Mutating a minibinder against a restriction-modification specificity protein

The target is a Type I restriction modification DNA specificity domain-containing protein from Lactobacillaceae.

Target sequence: MTISLGTYEEIKLEDIAEYGRAKEGHLYPKDTSTIQISATRGQVGYLDKPGHIKSKYVAIIPQAGINPKYFNIILNKNIAQFMNKYATGINIQEHEIGRFPIQLHNLETQHAIVTHVNRMEEKITQEEVEIAALQKLKKSLMNQMFV

Starting binder: MTLEEFFRQSRERVAALRREAADPGDTPERVARRIAIQAQMLEDAMERQRQTREAGTLTPDDAAPFRALISAILLDLLEDMQKAQ

Modelled complex:
């Protein structure tokens, strides 16, 4: 099936996710998203494994049926605009997180978006490995020249 | 330029391109031009992140804004590429 990136529902976060200021001491499940709301620059995070979250973040868990990695990508896509509209100085009010705009695509499109982002992240990682290898070689050659 | 200035300028450019894309008078020529700009912005963001890491100045607090910026540019680029087909 052909995906359509321009076909989506505009929906509020509170209608498709549970959210609240993180409770320190609570163990949050894998695939939880976070947004920093205290002394924030709009930091969006993601738990790749169960973990604790500091209370300067809101923890956000999307409904079943929404790909959680896709959900996190949409948070990243829209966070700068959200900050511009809703941040009060260096803080975001917890309840304003519920108003975060989500473009909700169909499931096939969600998977395609995750695949593209994963592919880009793999490319970035590979380029960093190649650069690090070249830097080690350069350093070795320079040491030979100065001996 | 500073990393803070880089993020501010990049976010402003993303916002401007999004306003253009939302204009009812959007044209195939504008879409093609945006694709070229977005591709360059993506390369610039990836290169700046690499430079910041190599200089040893990439903090965890800066890694999140890079992911947000790169995600925003990439998704906008993919949407415009689909419009151009």
């Amino acid at each position: 099936m052909t995906i359509s990136l321009g076909t989506y529902e505009e929906i509020k976060l509170e209608d498709i996710a549970e959210y609240g200021r993180a409770k320190e001491g609570h163990l949050y499940p894998k695939d939880t998203s976070t947004i920093q709301i205290s002394a924030t620059r709009g930091q969006v995070g993601y738990l790749d494994k169960p973990g604790h979250i500091k209370s300067k973040y809101v923890a956000i868990i999307p409904q079943a049926g929404i790909n959680p990695k896709y959900f996190n990508i949409i948070l990243n896509k829209n966070i700068a605009q959200f900050m511009n509209k809703y941040a009060t100085g260096i803080n975001i009010q917890e309840h304003e997180i519920g108003r975060f705009p989500i473009q909700l695509h169909n499931l096939e499109t969600q998977h395609a978006i995750v695949t593209h982002v994963n592919r880009m992240e793999e490319k970035i990682t590979q380029e960093e490995v190649e650069i690090a290898a070249l830097q080690k070689l350069k350093k070795s050659l320079m040491n030979q020249m100065f001996v | 330029m500073t990393l803070e200035e880089f993020f501010r300028q990049s976010r402003e450019r993303v916002a401007a391109l999004r306003r253009e894309a939302a204009d009812p008078g959007d044209t195939p020529e504008r879409v093609a031009r945006r694709i070229a700009i977005q591709a360059q912005m993506l390369e610039d963001a990836m290169e700046r992140q690499r430079q910041t890491r190599e200089a040893g100045t990439l903090t965890p607090d800066d890694a999140a804004p890079f992911r947000a910026l790169i995600s925003a540019i990439l998704l906008d680029l993919l949407e415009d590429m689909q419009k151009a087909q």

All structures and effects on binding described here come from computational prediction, not from laboratory measurement.

Round 1. Against the starting binder, our initial working design, R53->F computes as strongly negative for binding. R53, on the binder's second helix, rests against target E128 and forms a salt bridge with it. Phenylalanine has no charge to offer that glutamate, which may be why the model can no longer place the binder reliably.

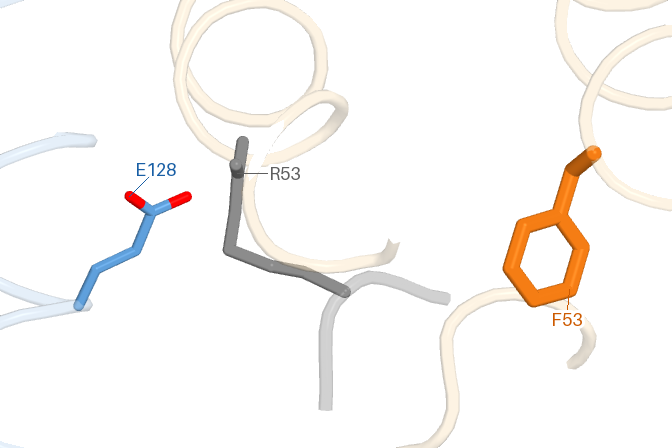
R53->F laid onto the working design's pose near target E128, with the old side chain in gray, the new one in orange and the target in blue. Only one of the repeated predictions is pictured each time, with dashes for its possible hydrogen bonds; only those that persist from model to model count as bonds in the text.

Round 2. After R67->L, on the binder's third helix, the predicted interface is far less stable. The arginine pairs with target E121, while the leucine variant has no dependable binding position. A hydrophobic side chain probably leaves that acid without a partner.

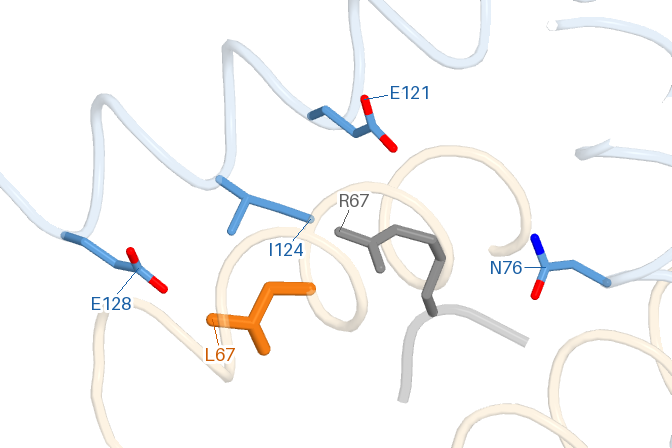
R67->L overlaid on the working design's pose, with target N76, E121, I124 and E128.

Round 3. D61->E, also on the third helix, is predicted to bind much more loosely than the working design. D61 hydrogen-bonds through its backbone to target R41. Glutamate keeps both the backbone and the charge, adding only a methylene group, yet the binder's placement becomes uncertain. The contact alone does not explain this.

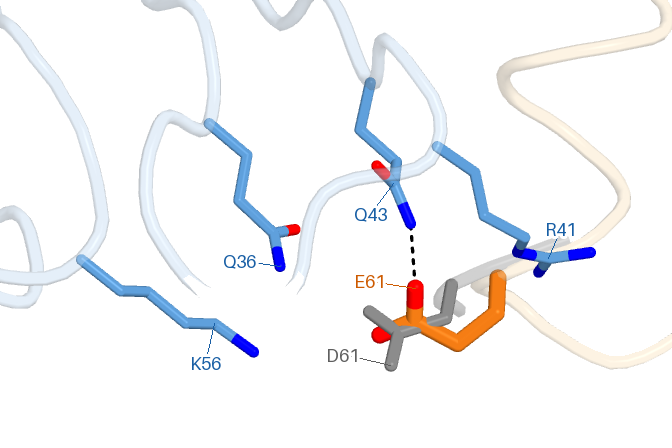
D61->E with target Q36, R41, Q43 and K56.

Round 4. The computed effect of R67->Y on binding is heavily negative. Tyrosine can donate a hydrogen bond, but it cannot reproduce arginine's salt bridge to target E121, and no convincing complex emerges. A polar tip seems a poor substitute for a charge.

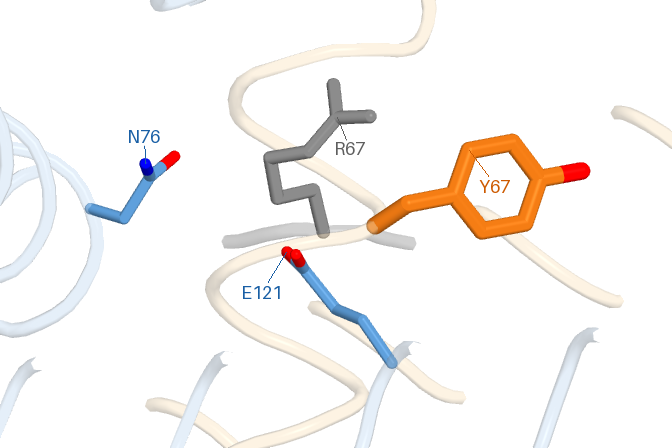
R67->Y superimposed on the working design's pose, beside target N76 and E121.

Round 5. With R67->H, the modelled interface is much less stable. The binder again lacks a well-defined position. Histidine is shorter than arginine and mostly uncharged at neutral pH, so, like leucine and tyrosine, it probably fails to bring a positive charge to target E121.

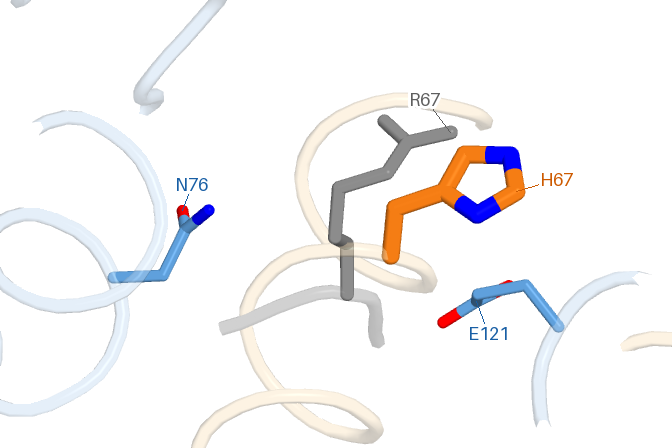
R67->H beside target N76 and E121.

Round 6. R18->M, on the binder's first helix, is expected to loosen binding greatly. R18 hydrogen-bonds to the backbone of target K77 and to target Q81, against which it also packs. Methionine removes a possible repulsion from the positive K77, but its side chain cannot donate those bonds. The complex becomes uncertain, suggesting that the bonds outweigh the repulsion.

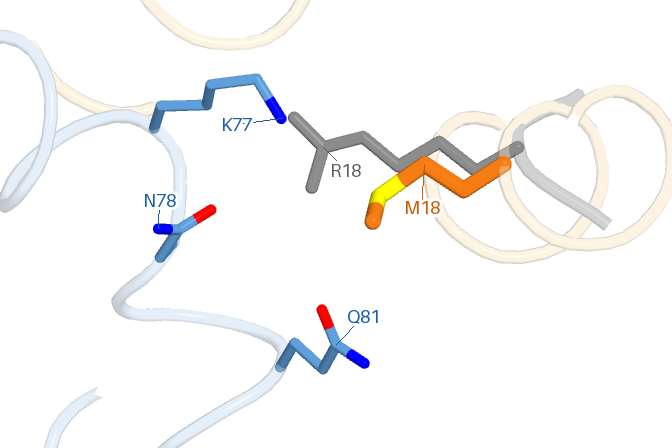
R18->M with target K77, N78 and Q81.

Round 7. Compared with the working design, R18->W computes as sharply negative for binding. Tryptophan offers a broad packing surface and a ring NH, but the model finds no trustworthy fit. A rigid ring probably cannot reach target K77 and Q81 the way flexible arginine does.

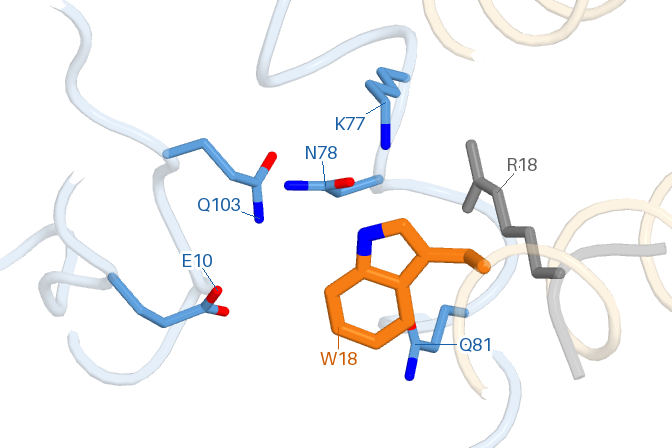
R18->W with target E10, K77, N78, Q81 and Q103.

Round 8. Q82->I, near the end of the binder's third helix, leaves the predicted interface far less stable. Q82 lies along a target loop, touching S4 and L5 and hydrogen-bonding to the backbone of I3 and L5. Isoleucine has no amide to make those bonds, a likely reason the variant cannot be placed with confidence.

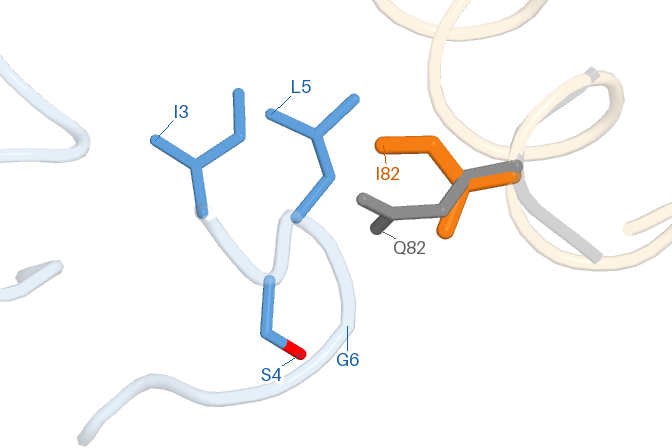
Q82->I laid onto the working design's pose, with target I3, S4, L5 and G6.

Round 9. A63->R, on the third helix, is predicted to bind more tightly than the working design. Neither the alanine nor the arginine keeps a consistent contact with the target. Elsewhere, binder M46 shifts its packing from target I124 to K123, but the contacts give no clear reason for the gain. A63->R joins the working design.

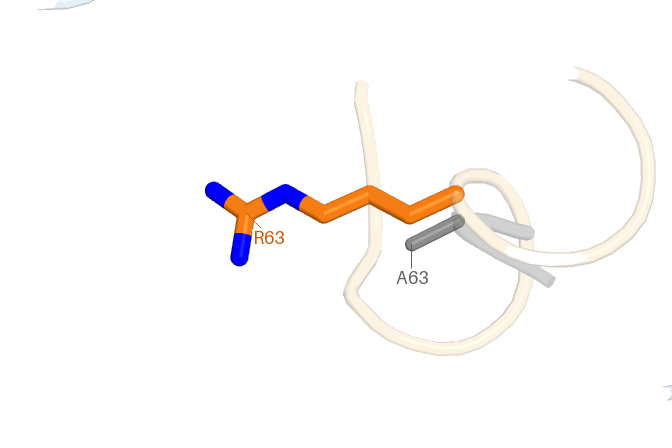
A63->R, with no target residue near enough to be drawn.

Round 10. Made with R63 in place, R53->F computes as strongly negative for binding. In this working design, R53 makes its salt bridge to target E128, packs against E128 and I131, and hydrogen-bonds through its backbone to Q135. Phenylalanine might seem suited to the hydrophobic I131, but the fit is as uncertain as in round 1, again pointing to the lost charge.

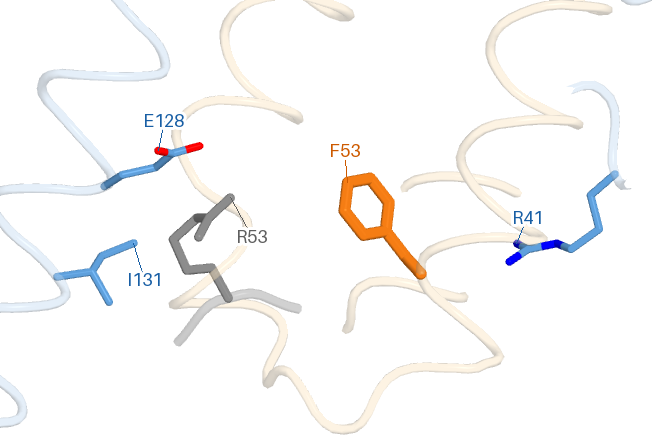
R53->F overlaid on the working design's pose, with target R41, E128 and I131.

Round 11. After A72->P, the modelled interface is much less stable. A72 sits within the binder's third helix and presses against target K77, whereas the proline variant has no reliable placement. Proline lacks the backbone NH that a helix needs and may distort this contact-rich stretch.

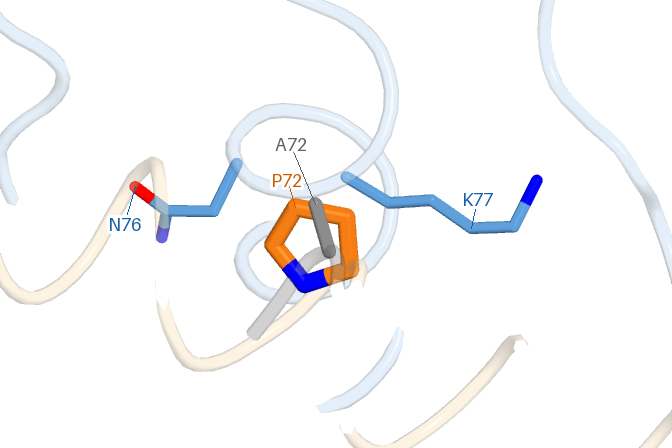
A72->P superimposed on the working design's pose, near target N76 and K77.

Round 12. A72->G is expected to give a far looser binder than the working design. Without alanine's methyl group, the residue only grazes target K77. Glycine and proline both tend to destabilize helices, so alanine may matter for helix shape as well as packing.

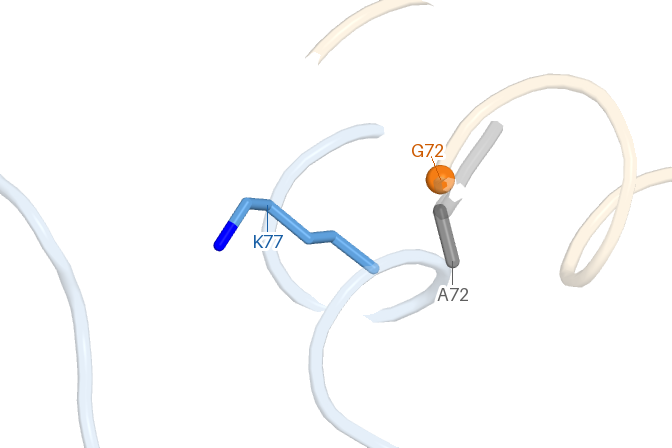
A72->G beside target K77.

Round 13. R50->K, on the second helix, computes as roughly flat for binding. In the working design R50 only brushes target E127 and I131, and lysine does the same. Keeping the charge at such a marginal contact plausibly changes little. The working design retains R50.

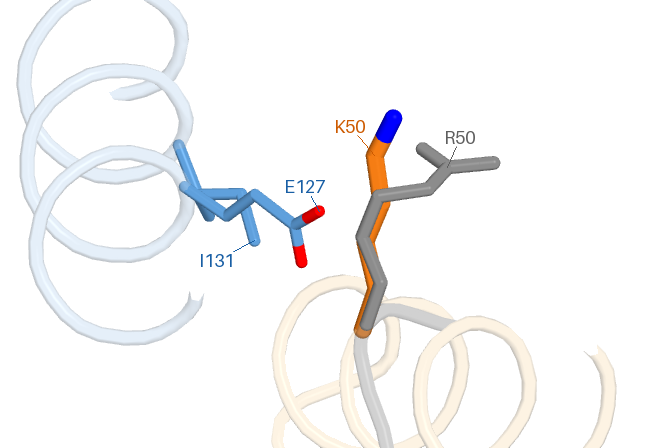
R50->K with target E127 and I131.

Round 14. With Q82->H, the predicted interface is far less stable. Glutamine's hold on the backbone of target I3 and L5 gives way to a poorly defined complex. Histidine, unlike isoleucine, can form side-chain hydrogen bonds, so the loop appears to need the reach and geometry of the amide as well as its polarity.

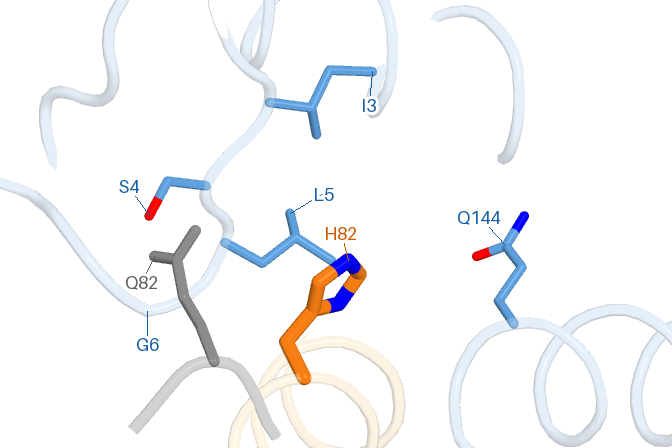
Q82->H with target I3, S4, L5, G6 and Q144.

Round 15. R18->D is predicted to bind much more weakly than the working design. A negative charge near target K77 looks attractive on paper, but aspartate is short and cannot donate arginine's hydrogen bonds to Q81 and the K77 backbone. As with methionine and tryptophan, no clear binding position results, suggesting that those bonds matter more than charge matching.

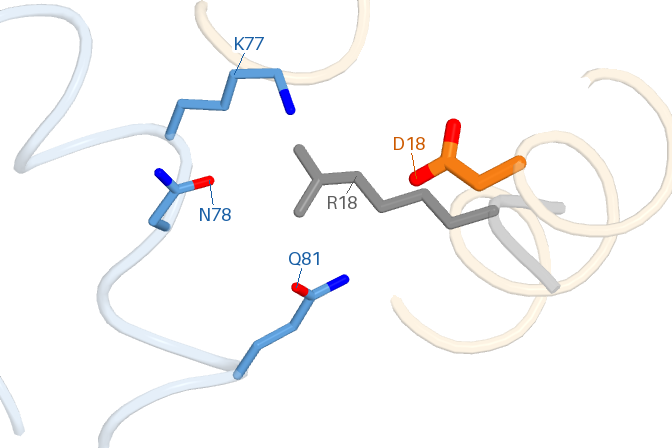
R18->D with target K77, N78 and Q81.

Round 16. Against the working design, R11->N, on the first helix, computes as strongly positive for binding. Both residues pack against target A80, so that contact does not explain the gain. A smaller, neutral side chain may simply be easier to accommodate. In the resulting model, binder R63 also forms a salt bridge with target E128, although its contribution is unknown. R11->N is kept.

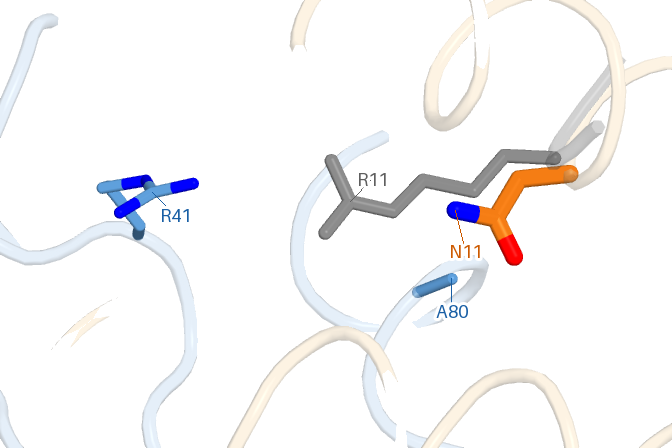
R11->N with target R41 and A80.

The best design of the series carries A63->R and R11->N, and its predicted binding is far better than that of the starting binder, with a confidently modelled interface.

Final binder: MTLEEFFRQSNERVAALRREAADPGDTPERVARRIAIQAQMLEDAMERQRQTREAGTLTPDDRAPFRALISAILLDLLEDMQKAQ

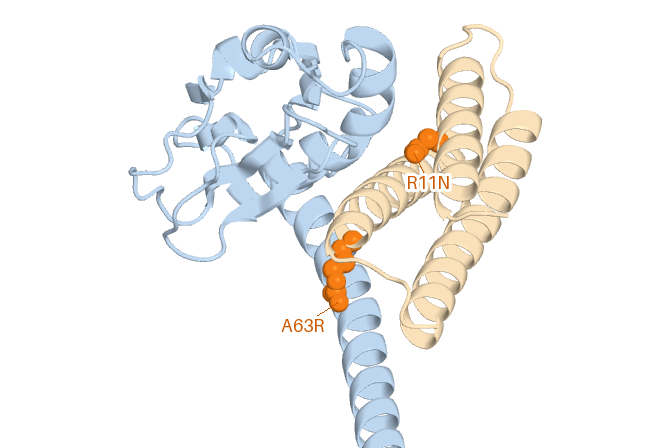
The whole final complex, with the target in pale blue, the binder in pale orange and the side chains from R11->N and A63->R as orange spheres.

So what does this target want from a binder? The predictions favor a third helix that carries most of the interface. Its leucines supply hydrophobic packing: L74 against target V117 and M120, L75 against target I73, K77 and I113, and L78 against target H116. Binder L42 and M46 join in at target M120, and binder D62 pairs with target R41, although none of these positions is varied here.

Around that core, the predictions favor specific polar side chains. Arginines at binder positions 53 and 67 meet target E128 and E121, arginine at 18 bonds to target Q81 and the K77 backbone, and glutamine at 82 holds the backbone of the target's N-terminal loop. The binder also does best with alanine at 72, asparagine at 11 and arginine at 63, while position 50 accepts lysine or arginine.

The changes to avoid, by these predictions, are neutral replacements at 53 and 67, swaps that disturb the hydrogen bonds at 18 and 82, glycine or proline at 72, and even the modest lengthening of D61 to glutamate.